# Nanobody mutants against an XRE family regulator: a design review

Target, an XRE family transcriptional regulator from an Elusimicrobiota bacterium (possibly one domain of it): MDTLAGQVGKNIRRYRMARRLSQEQLSERVDIHYTFLGHIERGNRLPSLNTLCRLAQALRVPISAFLKGISQTVPHLDP

Starting binder, a nanobody of 118 residues: QVQLQESGGGLVQAGGSLRLSCAASGYTFSIFYMGWYRQAPGKEREFVAAIILNLVTNYADSVKGRFTISRDNAKNTVYLQMNSLKPEDTAVYYCAAILNWDSRVVYWGQGTQVTVSS

Proteins of the XRE family typically bind DNA through a helix-turn-helix fold. The site under study here is largely greasy. Its helices present L4, A5, V8, L49, L52, I63, L67, I70, V74 and P75, with the polar S64, S71 and Q72 among them. Loops add D2, L46, P47, S48, G69, L77 and D78, so the site also holds two acids.

The structures and the verdicts on binding below are all computed, from modelled complexes and the scores of their interfaces; nothing here is measured. Binder residues are numbered straight along the chain. The binder's three variable loops are CDR1, CDR2 and CDR3, and the rest is framework. For the starting design, the modelled pose is too uncertain to say which target residues any side chain touches. It serves as the first "best design so far".

## F32Y

F32 sits in CDR1, and its partners on the target can't be read from the uncertain starting pose. The replacement keeps the aromatic ring and adds a hydroxyl. The predicted affinity of the F32Y mutant, set against the best design so far, comes out behind. The new pose is no clearer, so no contact explains the loss; the added polarity may simply suit this position less well. The starting design stays the best.

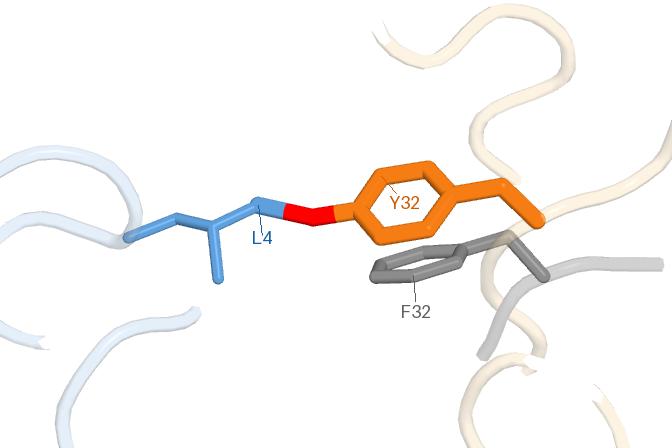
Close-up of F32Y near target residue L4, with the old side chain in gray, the new one in orange and the target in blue. Throughout, dashed lines are the polar contacts of just the one model drawn; the text counts only contacts that most of the models share.

## F32L with V56Y

This mutant changes two loops at once. In CDR1, F32 becomes leucine, which is still greasy but has no ring. In CDR2, V56 becomes the much larger, partly polar tyrosine. Neither old residue has a readable contact. With both replacements applied, contact with the target should weaken. The pose remains unclear, and the pair can't be split into separate effects. The best design so far is unchanged.

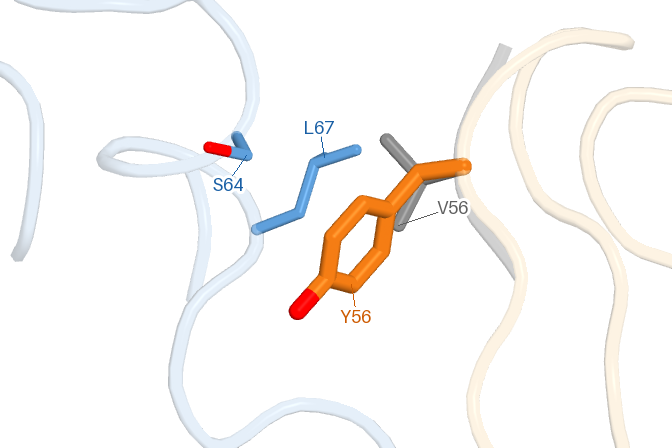
Close-up of V56Y near target residues S64 and L67, with the old binder laid onto the new pose.

## Y33G

Y33, also in CDR1, is a large aromatic residue whose contacts are still unresolved. Glycine removes its whole side chain. Y33G likely makes the binder looser than the best design so far. No new contact can be read with confidence, but the loss of an aromatic side chain able to cover greasy surface is a plausible reason. The replacement isn't carried forward.

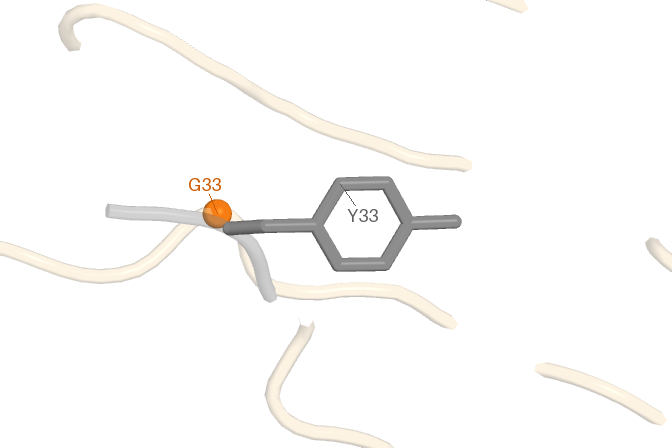
Close-up of Y33G, where no target residue is near enough to be drawn.

## T57K with R104G

Here a positive charge appears in CDR2, where T57 becomes lysine, and another disappears from CDR3, where R104 becomes glycine. What the old residues touched is unknown. The pair is predicted to leave the hold of the binder on the target about as it was. In the new model, neither K57 nor G104 keeps a steady contact with the target, which fits a neutral result without proving that either position is unimportant. The best design so far stands.

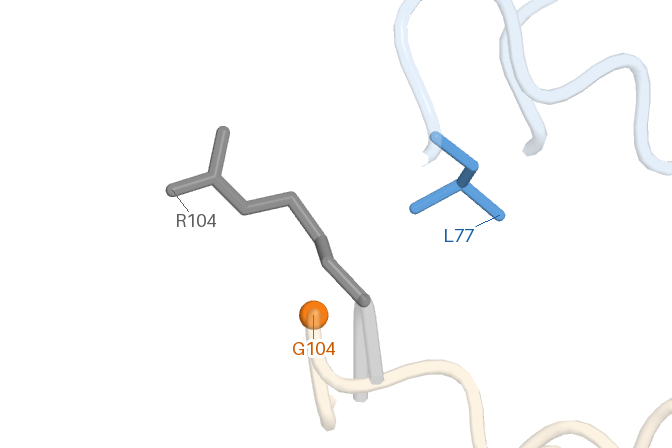
Close-up of R104G near target residue L77.

## A50Y with R104I

A50 is a small residue in CDR2, and tyrosine makes it far bulkier. In CDR3, R104 gives up its charge for a greasy isoleucine. Again the old contacts can't be read. The predicted affinity of this double mutant, set against the best design so far, comes out behind. The pose stays uncertain, so the loss could come from the bulk at 50, the missing charge at 104, or both. Neither replacement is kept.

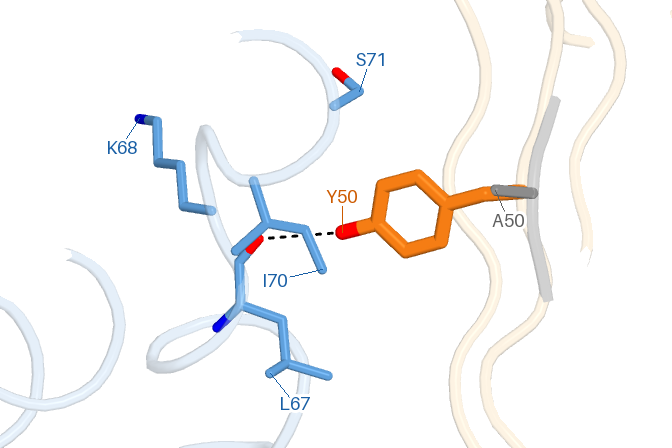
Close-up of A50Y near target residues L67, K68, I70 and S71, with the old binder laid onto the new pose.

## I52V

I52 lies in CDR2, with no contact yet assigned. Valine is also branched and greasy, only one carbon smaller. When I52V is applied, contact with the target should persist more or less unchanged. That is unsurprising for so mild a replacement, although the unclear pose shows nothing directly. The best design so far still has I52.

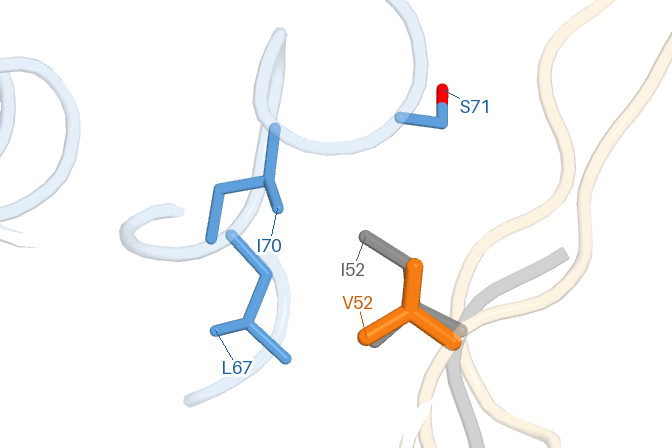
Close-up of I52V near target residues L67, I70 and S71.

## A50R with I52V

The same valine returns at 52, now joined in CDR2 by arginine in place of the small A50. The old contacts remain unreadable. The pair likely makes the binder looser than the best design so far. Since I52V alone is predicted to be about neutral, the added loss goes with A50R. A long, charged side chain may fit poorly beside a mostly greasy surface, though no clear pose confirms it. The best design so far is retained.

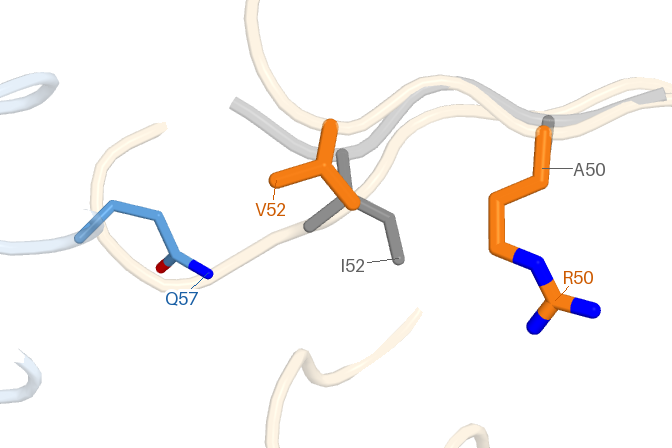
Close-up of A50R and I52V near target residue Q57, with the old binder laid onto the new pose.

## F32M

Position 32 in CDR1 is changed again, this time to methionine, which is greasy and flexible but not aromatic. F32 itself still has no dependable contact to compare. In the prediction, F32M leaves the hold of the binder on the target about as it was. Methionine keeps the greasy character that tyrosine partly gives up, which may be why it costs little. With no gain to bank, F32 stays.

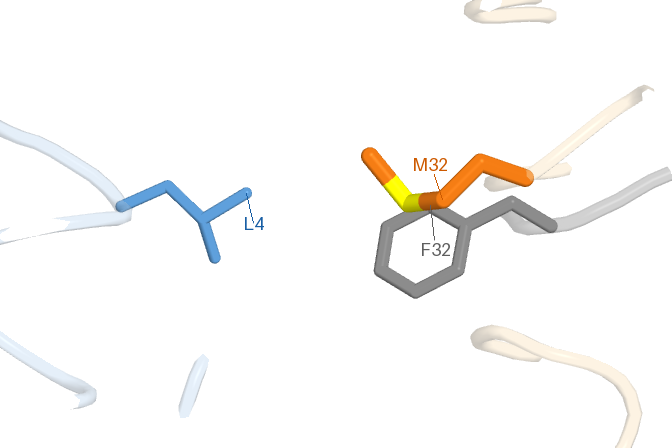
Close-up of F32M near target residue L4.

## Y33P

Proline at 33 removes the aromatic ring of Y33 and stiffens the CDR1 backbone. The old side chain's partners are still unknown. The predicted affinity of the Y33P mutant, set against the best design so far, comes out behind. No confident contact appears for P33. As with glycine at this position, the missing aromatic side chain is a reasonable suspect. Y33 remains in the best design so far.

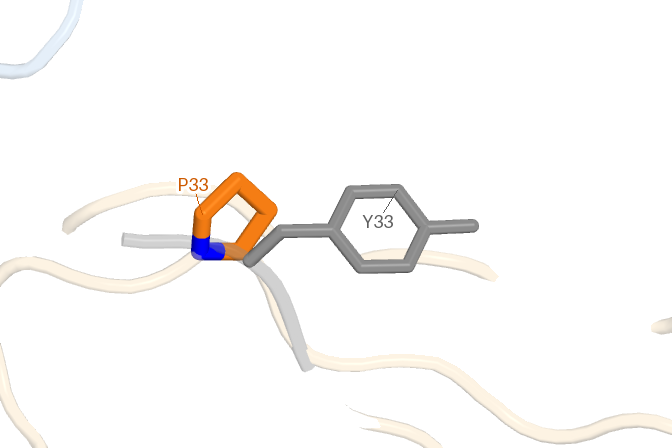
Close-up of Y33P, where no target residue is near enough to be drawn.

## F29G with L55Y

This mutant removes the large side chain of F29 in CDR1 and exchanges L55 in CDR2 for tyrosine, an aromatic residue with a hydroxyl. Neither old residue has a contact that can be trusted. With both replacements in place, contact with the target should strengthen by a large margin. Yet the visible contacts are modest: G29 has no steady partner, and Y55 only grazes target I63. They don't account for so large a gain, and it can't be assigned to either replacement. Both are carried forward in a new best design.

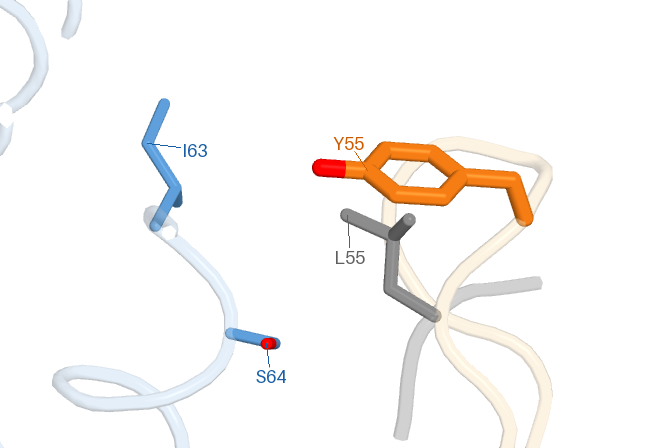
Close-up of L55Y near target residues I63 and S64.

## Y33F

The contacts of Y33 can now be read. It packs against target S71 and V74 and forms a hydrogen bond to S71. Phenylalanine has the same ring without the hydroxyl, so that bond must go. Y33F likely makes the binder tighter than the best design so far. F33 still packs against S71 and V74, and framework residue F47 now packs against Q72. Perhaps burying a hydroxyl here costs more than its hydrogen bond returns. F33 joins G29 and Y55 in the new best design.

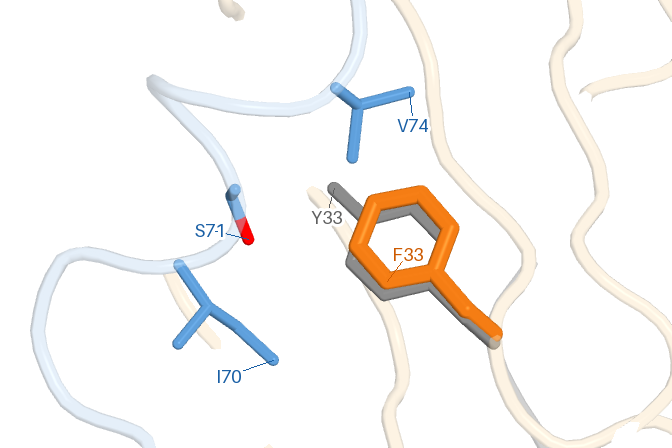
Close-up of Y33F near target residues I70, S71 and V74.

## I98W

I98, in CDR3, makes only light contact with target L4, V74 and L77. Tryptophan offers a much larger aromatic surface. I98W is predicted to leave the hold of the binder on the target looser than in the best design so far. W98 does pack against L4 and L77, and F32 and W101 gain contacts too. However, I52 loses its packing on L67, and R104 loses its salt bridge with D2. Those losses may outweigh the new greasy contact. I98 stays.

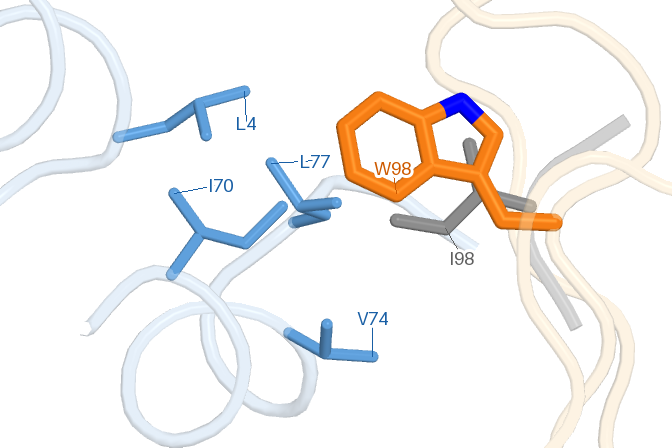
Close-up of I98W near target residues L4, I70, V74 and L77.

## F33G

F33 packs against target S71 and V74. Glycine would leave nothing beyond the backbone to fill that space. The predicted affinity of the F33G mutant, set against the best design so far, comes out far behind. The pose around G33 is no longer dependable, consistent with the aromatic side chain helping to hold this part of the interface. F33 is kept.

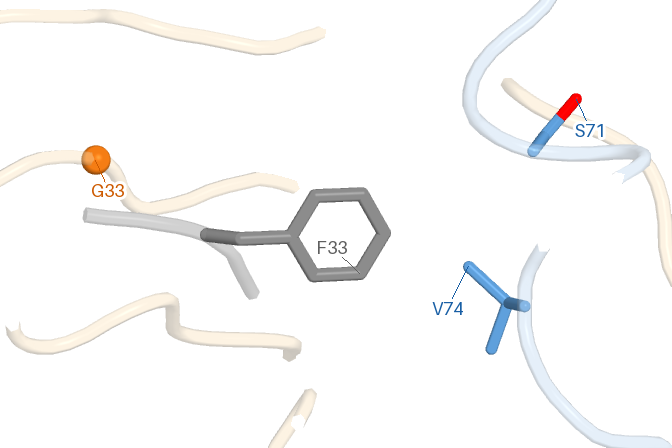
Close-up of F33G near target residues S71 and V74.

## W101I with D102V

W101 in CDR3 packs against target V8, L46, L49, L52 and L67, and its side chain hydrogen-bonds to the backbone of P47. Its neighbor D102 only brushes L46. The replacements are isoleucine and valine, both greasy and neither aromatic. With the two together, contact with the target should weaken severely. I101 packs only against L4 and L46, V102 lightly touches A5, and both F47's packing on Q72 and R104's salt bridge with D2 disappear. Loss of the broad tryptophan ring is a likely contributor, but the pair doesn't isolate it. The best design so far is unchanged.

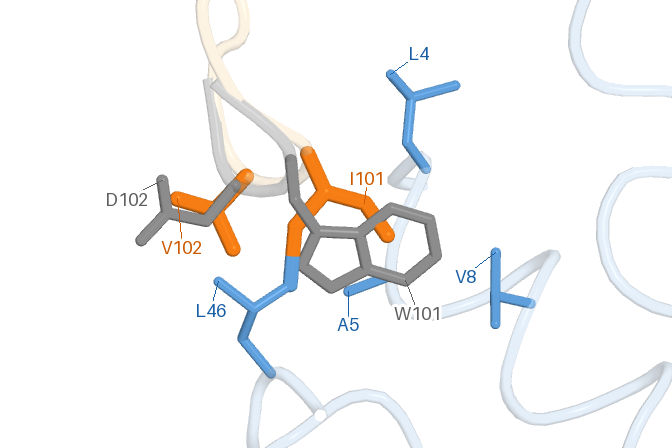
Close-up of W101I and D102V near target residues L4, A5, V8 and L46, with the old binder laid onto the new pose.

## I52V, now with F33, G29 and Y55

The valine replacement is tried again in the improved background, where I52 packs against target L67 and I70. I52V likely makes the binder looser than the best design so far. V52 keeps L67 but loses I70, as might be expected of a slightly shorter greasy side chain. The same replacement looked neutral in the starting design, so its effect depends on its surroundings. I52 stays.

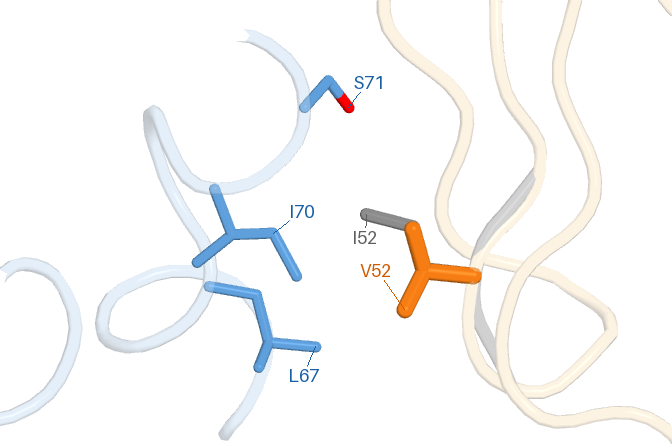
Close-up of I52V near target residues L67, I70 and S71.

## I52F with D102I

I52 now becomes the larger, aromatic phenylalanine, while D102, which makes slight contact with L46, becomes greasy isoleucine. The predicted hold of the binder on the target is far looser than in the best design so far. F52 still packs against L67 and I70, and I102 still only grazes L46, but F47 loses Q72. The local contacts barely change, so they don't explain the size of the drop, nor which replacement causes it. Neither is adopted.

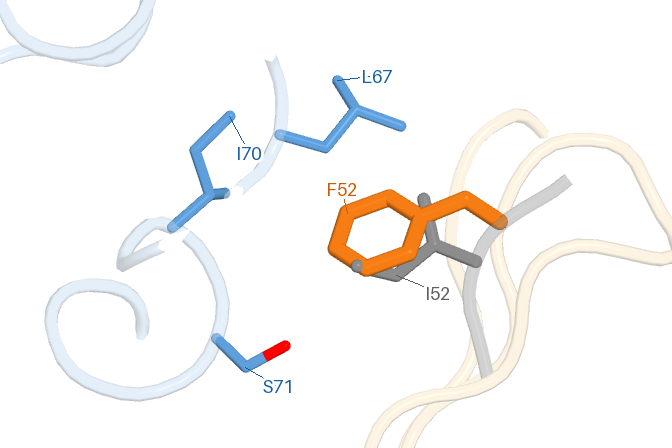
Close-up of I52F near target residues L67, I70 and S71.

## F33S with A96I

Serine replaces F33, which packs against S71 and V74, with a small polar side chain. Also in CDR3, A96, which has no steady target contact, becomes the bulkier isoleucine. The predicted affinity of this mutant, set against the best design so far, comes out far behind. Neither new residue has a dependable contact. Losing the aromatic ring at 33 fits the result, but A96I may share the blame. The best design so far remains in place.

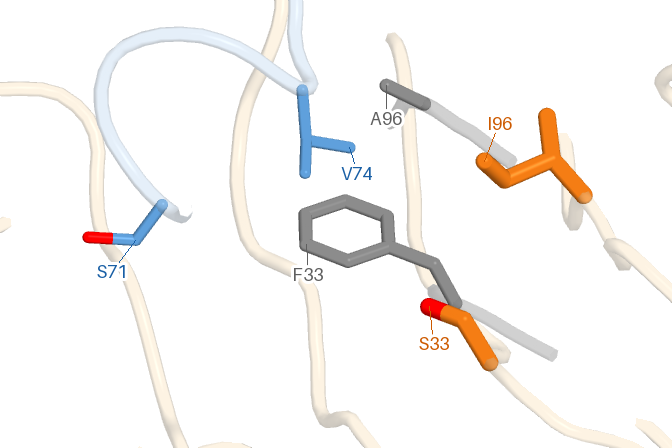
Close-up of F33S and A96I near target residues S71 and V74.

## The best design overall

The best design carries F29G, L55Y and Y33F, and is predicted to bind far better than the start. Its modelled interface earns only moderate confidence.

Final binder: QVQLQESGGGLVQAGGSLRLSCAASGYTGSIFFMGWYRQAPGKEREFVAAIILNYVTNYADSVKGRFTISRDNAKNTVYLQMNSLKPEDTAVYYCAAILNWDSRVVYWGQGTQVTVSS

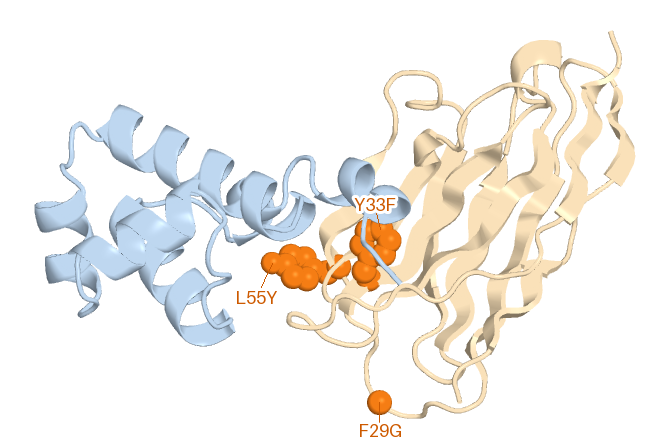
The whole final complex, with the target in pale blue, the binder in pale orange and the side chains that differ from the start as orange spheres.

## What this target wants from a binder

The predictions favor a greasy, partly aromatic binding face with a few well-placed polar contacts. Position 33 teaches the most: phenylalanine does best, tyrosine is second, and glycine, proline and serine all fall behind, although serine was tested only alongside A96I. The position seems to want a ring against S71 and V74, without a hydroxyl.

Position 52 favors isoleucine, which reaches both L67 and I70. Valine is neutral in one background and worse in another, and phenylalanine fails only as part of a pair. In CDR3, W101 covers the greasy pocket of V8, L46, L49, L52 and L67, so a broad aromatic residue looks worth keeping, though its replacement was never tested alone. R104 offers a positive charge to D2. That salt bridge is absent from two weaker mutants, but the value of R104 itself remains unsettled.

Around these, V56 packs on S64 and V106 on V74 and L77. The framework helps too: Y37 hydrogen-bonds to the backbone of S71 and packs on V74 and P75, F47 covers S71 and Q72, and W108 packs on P75.

The predictions advise against stripping the ring from 33 or placing arginine at 50; tyrosine at 50 is also suspect, though untested alone. They also caution against judging a replacement by its own new contacts, since I98W gains packing while contacts elsewhere are lost. G29 and Y55 are best kept together until each is tested separately.